The target is a TRAM domain-containing protein from Verrucomicrobiota, possibly just one domain of it. The site is a patch of strands and adjoining loops, with both charged and hydrophobic side chains.

Target sequence: MQRPKVDDQLTLLTDTGKAEALCAEVLDDPAVEDGIILKVLARGSFERGQQCWIEDEDGSKIGATVKGVEPKQTIDTEVTLSAVLPSE

The starting binder was an antibody Fv: VH: QVQLVQSGAEVKKPGASVKVSCKASGYTFAAFTINWVRQAPGQGLEWMGWILPYDGDTNYAQKVQGRVTMTADTSTSTAYMDLRSLRSDDTAVYYCARVTLTDDPGNPGRKIVWGQGTTVTVSS VL: DIVMTQTPLSLSVTPGQPASISCKSSQSRVNSNGNTFLYWYLQKPGQPPQLLIYEVSNRDSGVPDRFSGSGSGTDFTLKISRVEAEDVGIYYCMQLYLGLWTFGQGTKVEIK

Co-folded model of the target and the binder:
Amino acid sequence: MQRPKVDDQLTLLTDTGKAEALCAEVLDDPAVEDGIILKVLARGSFERGQQCWIEDEDGSKIGATVKGVEPKQTIDTEVTLSAVLPSE
Amino acid sequence: QVQLVQSGAEVKKPGASVKVSCKASGYTFAAFTINWVRQAPGQGLEWMGWILPYDGDTNYAQKVQGRVTMTADTSTSTAYMDLRSLRSDDTAVYYCARVTLTDDPGNPGRKIVWGQGTTVTVSS
Amino acid sequence: DIVMTQTPLSLSVTPGQPASISCKSSQSRVNSNGNTFLYWYLQKPGQPPQLLIYEVSNRDSGVPDRFSGSGSGTDFTLKISRVEAEDVGIYYCMQLYLGLWTFGQGTKVEIK
């Protein structure tokens, strides 16, 4: 999967199902090789430590872990995810 | 393929500490949590907590909160569980385990891969 | 919190006969695809748990056809069509939800 970009439409595949997600922020994490931190806006139930796939529009997937959950004034939730991009 | 290999059996006295290791292979170690689960003789499985190797974040079960420290070393792809102030009721087999993704498209499945277990015996 | 309740807690079975184990969860945890992350494990004596069934009804690789899982909502069942000597052990159901692992208390299966 290529590095996500702001405004990418993503799908989170979690143990509570699929959630459509809008990529709001992507940060490279210099402390972790190929590590990225994503913030996405999504609807659904999320908890820190939850395992998921992040799926792009091409159907490519990477594994990720929910790092944080912040409800917003809208019906969306800001979900912070950590992931490691494939080196190839 | 995903594999979790644990350190060998331990015999400890009450009040001592034990540190069990879990070496992972076949996946991106940093990206996923490692869970620890134990089983006392004749009893069911008890979840102890998880560690995320990415940044060392942890979540501990209430029963072991304050006595457990989980760590990870990404350079060796090894997770550790350190249990302190051992009591006889900490005698158990300790497992590390990880959720994997087994599916493919449409309806993703999730499997759990278990380490082989580490027997810890706490006796006078 | 979800509680997983297995019945029976113990089975004594004549070889070649069927066995059935029930697992009930205190709340329904169905994902948006109508599925539940419910698992069945067998723990043979002296061994770690081994996966039999994932996501209610899917057999893991190498698991014999005599094992089948079914159910939905809160009620799930593991069936063994013909119990063999190597099927002895403790069977656990387990549910994964919001990153939490919840185990049933186990069902011990023995040969008469």

All structures and binding effects here were predicted by computation, and none was measured. Numbering is sequential along each chain. Antibody residues are marked heavy or light, and unmarked ones belong to the target.

In the starting model, the heavy chain lay across Q51, W53, T65 and V84 and formed salt bridges with R48 and K67, while the light chain gathered around D15 and T16. Each mutant was built on the running best and compared with it.

Heavy A31V with light F37Y/Y97R scored far below the starting design. The original residues had touched T65 and V84, D15, and T16, respectively. The mutant could not be placed reliably on the target, so its contacts offered no explanation.

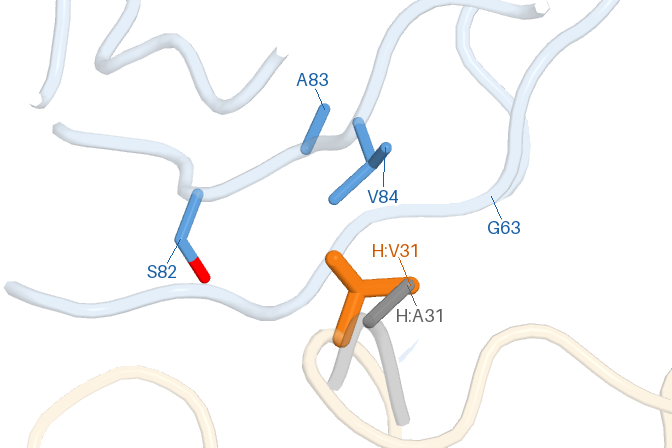
Heavy A31V near G63, S82, A83 and V84, with the old side chain gray, the new one orange and the target blue. The close-ups each come from a single predicted structure, whose polar contacts are dashed; only those that persist from model to model count as bonds in the text.

Heavy T58S with light L96N/Y97F was strongly disfavored by the calculation. Heavy T58 had made a backbone hydrogen bond to R48, and the light pair had rested against D15 and T16. The new binding mode was too uncertain to blame any one swap.

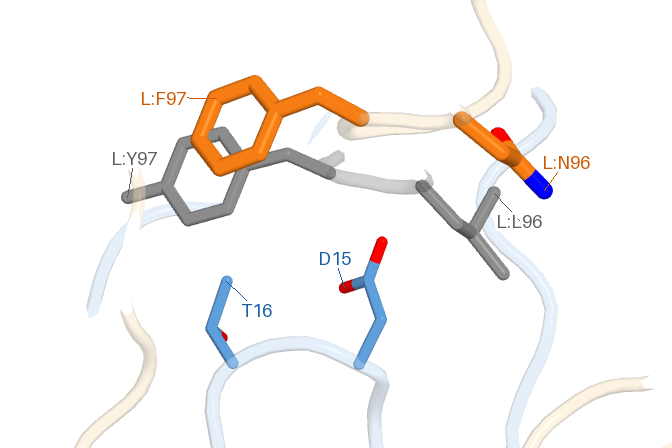
Light Y97F and L96N with D15 and T16.

Heavy L52Q/Y54F/D55N was expected to hurt badly. Heavy L52 had touched T65 and K67, heavy Y54 had hydrogen-bonded to D29 and the I36 backbone, and heavy D55 had paired with K67. Removing a hydroxyl and a charge together may have been costly, but there was no dependable model to check.

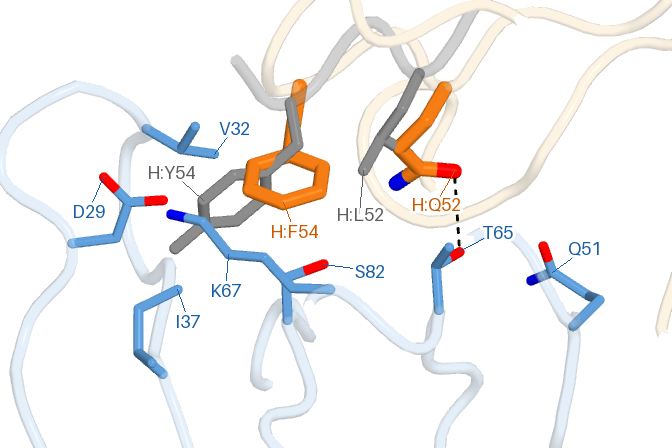
Heavy Y54F and L52Q with D29, V32, I37, Q51, T65 and K67.

Heavy V99I/R110F with light L98Y scored above the starting design and became the running best. Heavy F110 gave up the arginine's hydrogen bond to the L13 backbone but lay against T14, D15 and W53, and heavy I99 reached Q51. Light Y98 kept the leucine's contacts with D15, T16, S45, F46 and E47. A ring beside the W53 indole plausibly helped, though no swap was tested alone.

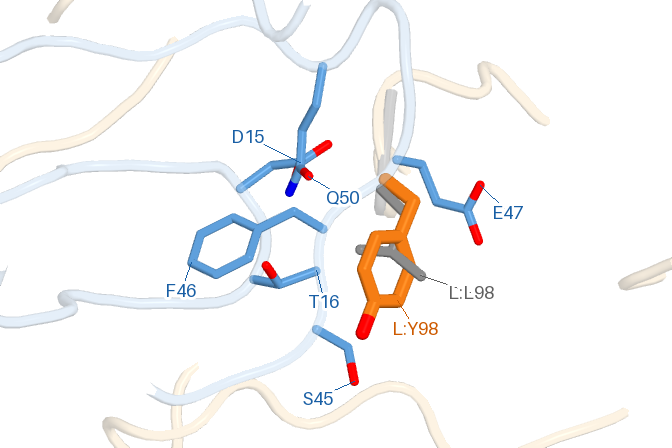
Light L98Y with D15, T16, S45, F46, E47 and Q50.

Heavy F110V with light F37H/L96Y fell below the running best. Heavy V110 lost T14 and W53 and only grazed D15. Light H37 added a hydrogen bond to the D15 backbone, and light Y96 stayed against that residue. Valine was probably too short to replace the ring, although heavy T33 also lost a hydrogen bond to Q51.

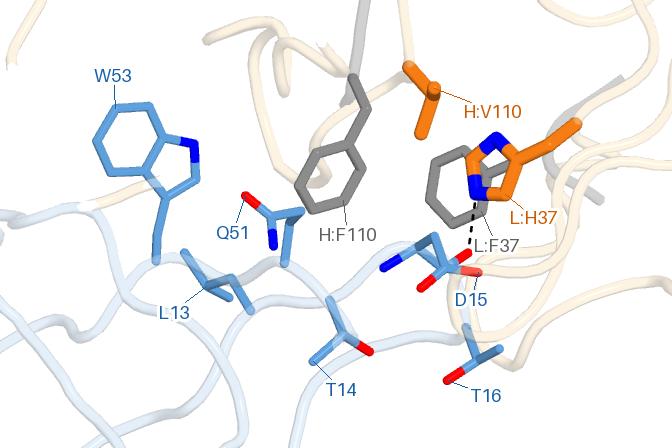
Heavy F110V and light F37H with L13, T14, D15, T16, Q51 and W53.

Heavy L101A with light Y98V/G99P was heavily disfavored, and no trustworthy complex emerged. The swaps shortened side chains that had covered W53 and the S45 to E47 loop. Proline also lacks a backbone NH, so it may have been unable to keep the hydrogen bond from light G99 to D15.

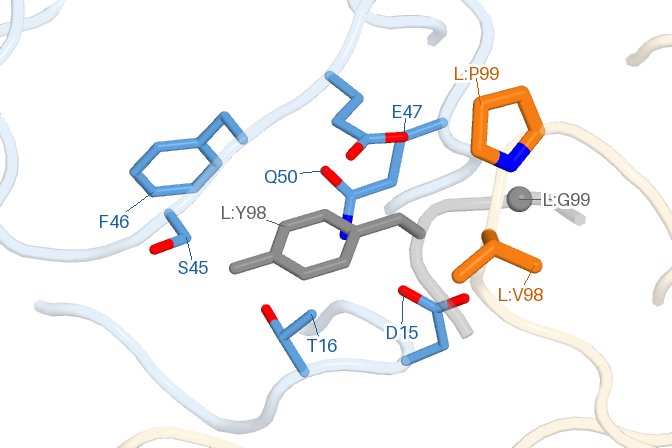
Light Y98V and G99P with D15, T16, S45, F46, E47 and Q50.

Heavy D57L/L101T with light S32T scored far lower. Heavy L57 still touched R48, but the aspartate's salt bridges to R48 and K67 were gone. Heavy T101 stayed on W53, and light T32 gained a hydrogen bond to the K18 backbone. Losing an acid beside basic residues seemed the likeliest cost.

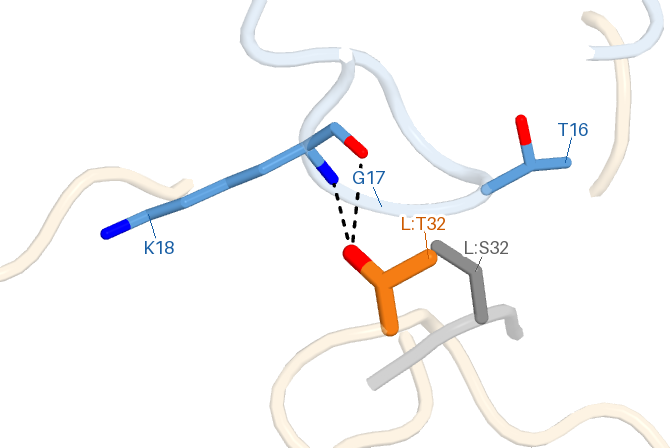
Light S32T with T16, G17 and K18.

Heavy A31V/F32I with light S32D was predicted to hurt a great deal. Heavy V31 added contacts with G63 and A83, but heavy I32 kept only G63, losing the phenylalanine's reach to Q51 and W53. Light D32, like the serine, hardly met the target. The missing ring may have outweighed the valine's gains.

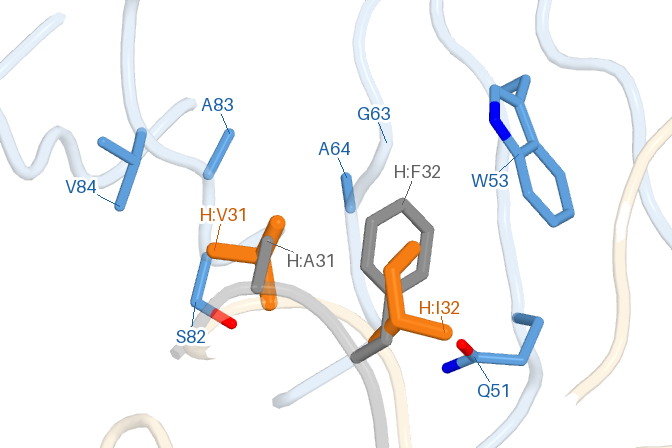
Heavy A31V and F32I with Q51, W53, G63, A64, S82, A83 and V84.

The calculation disfavored heavy F32R/L101M with light F37M. Heavy R32 lost Q51 but hydrogen-bonded to the C52 and A64 backbones, while the methionines preserved the contacts with W53 and D15. Confining flexible side chains and stripping water from an arginine may have cost more than the new bonds repaid.

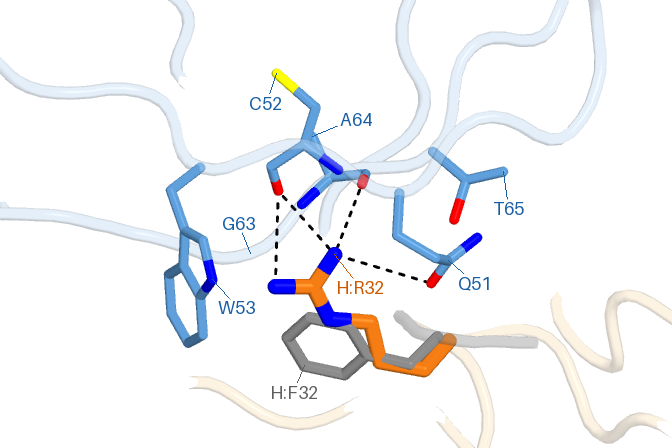
Heavy F32R with Q51, C52, W53, G63, A64 and T65.

Heavy Y54F/T58E/P108W/F110N scored below the running best. Heavy F54 stayed against V32, I37 and V84 but lost the hydrogen bonds to D29 and I36. Heavy N110 lost T14 and W53, as valine had. Heavy E58 kept its backbone bond to R48, and heavy W108 extended from L13 to W53 and K61, apparently without making up the losses.

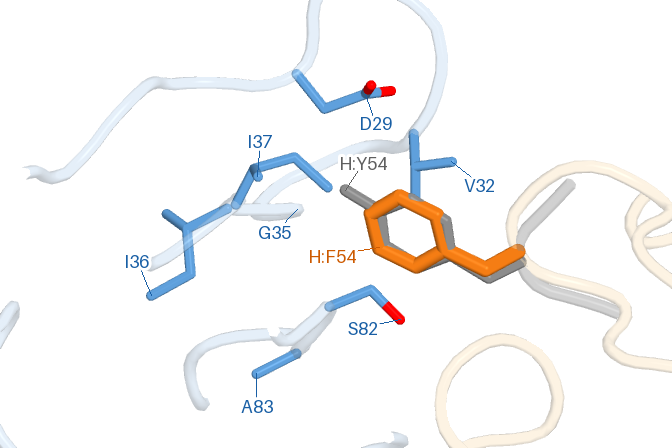
Heavy Y54F with D29, V32, G35, I36, I37, S82 and A83.

Heavy L52I with light S32H/L96Y/G99I came out far below it. Heavy I52 added G49, light H32 bonded to the K18 backbone, and light Y96 stayed on D15. Light I99, however, traded the glycine's backbone bond to D15 for contact with G49 and Q50. Heavy-chain hydrogen bonds to T65 and R48 also disappeared, suggesting that the added bulk had shifted the antibody.

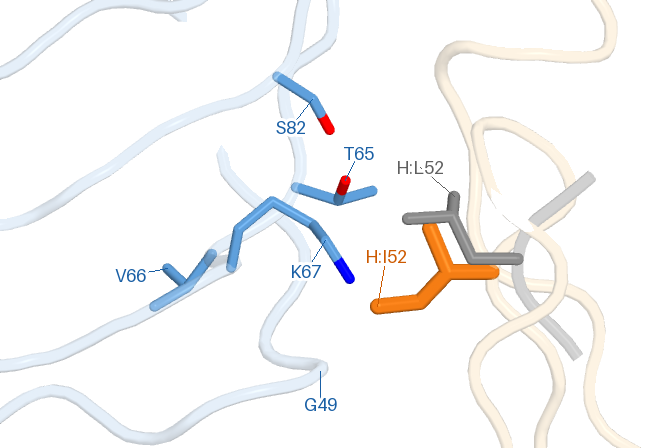
Heavy L52I with G49, T65, V66, K67 and S82.

Heavy A31V/I99V with light F37Y was favored by the calculation and became the running best. Heavy V31 kept the backbone bond to T65 and spread from V84 onto S82 and A83, a surface that plausibly suits a small hydrophobic side chain. Heavy V99, the original residue, still touched Q51, and light Y37 remained against D15. Heavy D103 also gained a salt bridge to K61, so the credit could not be assigned to one swap.

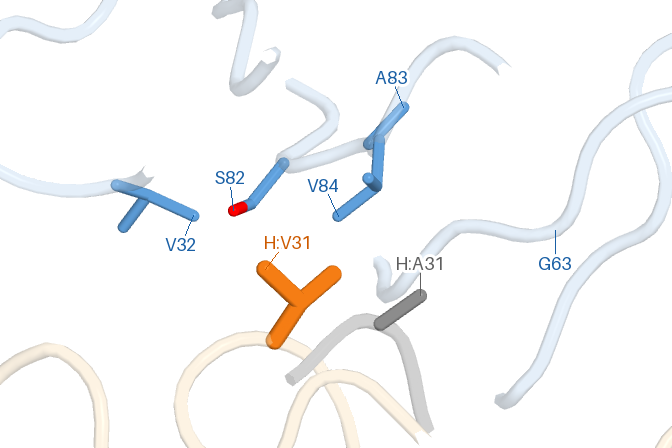
Heavy A31V with V32, G63, S82, A83 and V84.

Heavy V31A/L101Y with light L96D was expected to hurt severely. Heavy A31 no longer reached S82, A83 or V84, and heavy Y101 kept W53 but lost G63. Light D96 put a negative charge next to D15, where repulsion probably added to the damage.

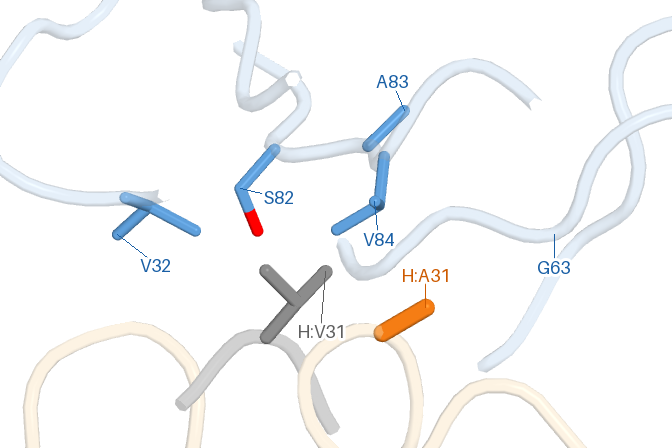
Heavy V31A with V32, G63, S82, A83 and V84.

Heavy F32Y/D55Q/L101Y with light G99N was strongly disfavored. Heavy Y32 and light N99 gained hydrogen bonds to the G63 and G49 backbones, but heavy Q55 could not keep the salt bridge to K67. Heavy Y101 touched L13 instead of G63, and heavy P108 lost L13, W53 and K61, perhaps crowded out by the new ring.

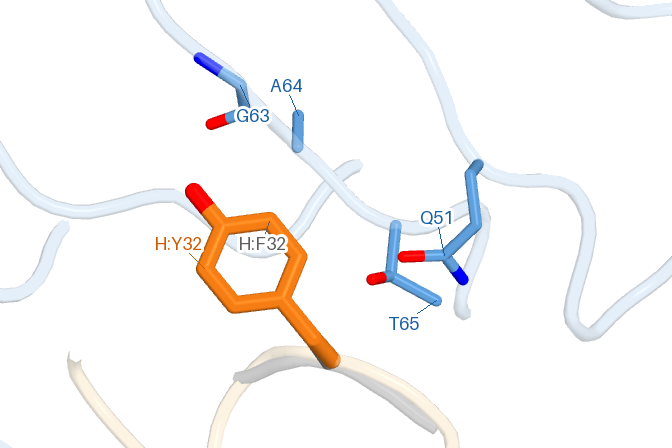
Heavy F32Y with Q51, G63, A64 and T65.

Heavy T28V/F32Y/T58R scored far below the running best. The new residues kept their predecessors' contacts with V84, with G63 and A64, and with R48, so the contacts did little to explain the drop. Placing an arginine near R48 was one possible penalty.

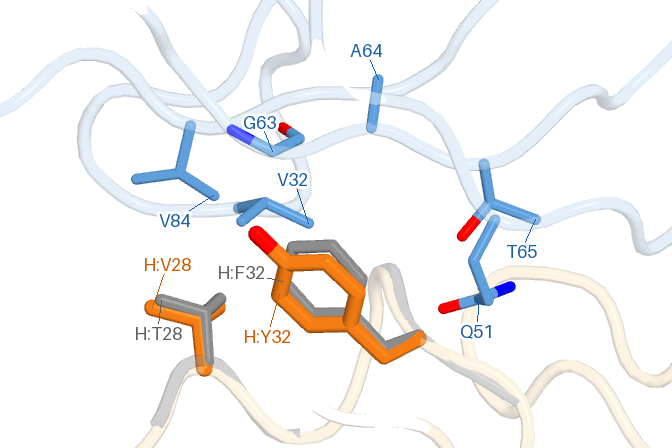
Heavy F32Y and T28V with V32, Q51, G63, A64, T65 and V84.

Heavy T102V/G109T with light Y97R/L100R was expected to help, and took over as the running best. Light R100 formed a salt bridge with E47 where leucine had made no lasting contact, the most obvious gain. Heavy T109 kept a backbone bond to W53, whereas heavy V102 lost one. Light R97 stayed on T16 but lost its backbone bond to D15. Every swap from the first mutant had now been carried forward, suggesting that their effects depended on the surrounding residues.

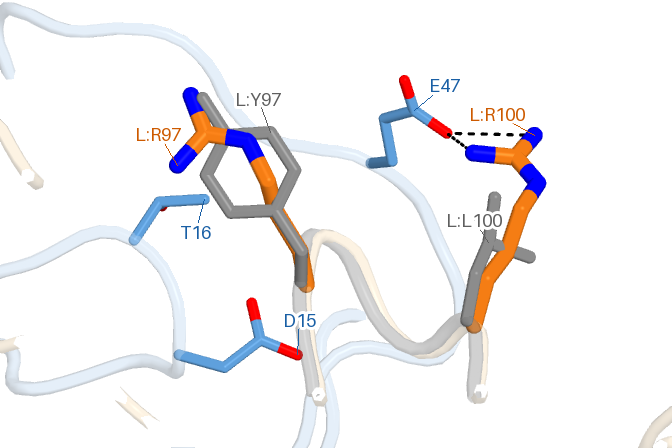
Light Y97R and L100R with D15, T16 and E47.

Heavy W50Y/D55E with light N33E scored about level with the running best and was not kept. Heavy Y50 exchanged packing against R48 for a hydrogen bond to its backbone, and heavy E55 preserved the K67 salt bridge. Light E33 touched G17 and K18 but lost the bond to the K18 backbone, while heavy Y54 lost its bond to D29. Gains and losses may simply have canceled.

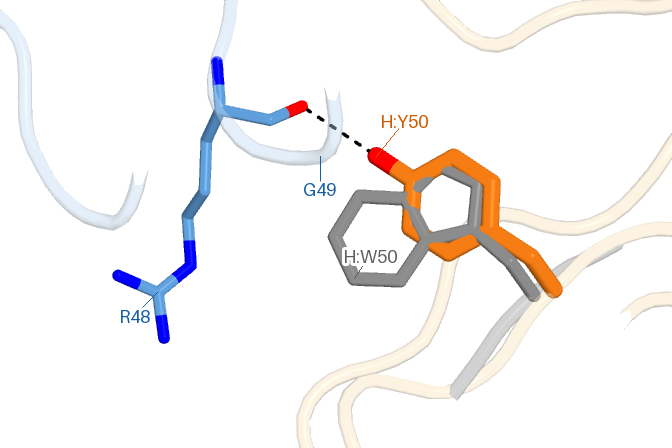
Heavy W50Y with R48 and G49.

Heavy F110M with light Y37K/Y98H was disfavored by a wide margin. Heavy M110 touched T14, D15 and W53 but lost the ring's contacts with L13, Q51 and C52. Light K37 lay against D15 without forming a salt bridge, and light H98 lost F46 while gaining Q50 and a bond to the S45 backbone. Reduced aromatic coverage was a plausible cause.

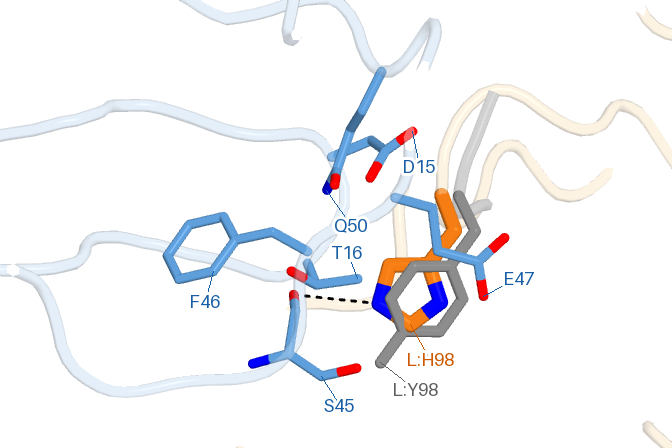
Light Y98H with D15, T16, S45, F46, E47 and Q50.

The best design overall carried heavy A31V/T102V/G109T/R110F and light F37Y/Y97R/L98Y/L100R. It scored far above the start, with a confidently predicted interface.

Final sequence: VH: QVQLVQSGAEVKKPGASVKVSCKASGYTFAVFTINWVRQAPGQGLEWMGWILPYDGDTNYAQKVQGRVTMTADTSTSTAYMDLRSLRSDDTAVYYCARVTLVDDPGNPTFKIVWGQGTTVTVSS VL: DIVMTQTPLSLSVTPGQPASISCKSSQSRVNSNGNTYLYWYLQKPGQPPQLLIYEVSNRDSGVPDRFSGSGSGTDFTLKISRVEAEDVGIYYCMQLRYGRWTFGQGTKVEIK

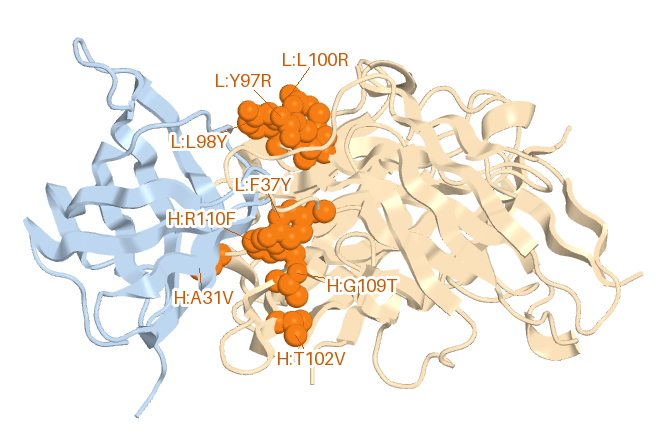
The whole final complex, with the target pale blue, the binder pale orange and the side chains that differ from the start as orange spheres.

Because the swaps came in groups, the preferences at single positions are inferences. The predictions favor hydrophobic cover over the strands: phenylalanine at heavy 110 and leucine at heavy 101 around W53, phenylalanine at heavy 32 over G63 and A64, and valine at heavy 31 against S82 to V84. They favor tyrosine at heavy 54 beside D29, V32 and I37, tyrosine at light 98 along S45 to E47, and glycine at light 99 for the backbone bond to D15. They also favor matched charges, with acids at heavy 55, 57 and 103 facing K67, R48 and K61, and arginine at light 100 facing E47.

The models argue against removing the acids at heavy 55 and 57, putting an acid at light 96 beside D15, replacing the rings at heavy 32 and 110, or adding bulk at light 99. New hydrogen bonds often appeared in mutants that scored lower, so they are a poor reason to give up existing packing or a salt bridge.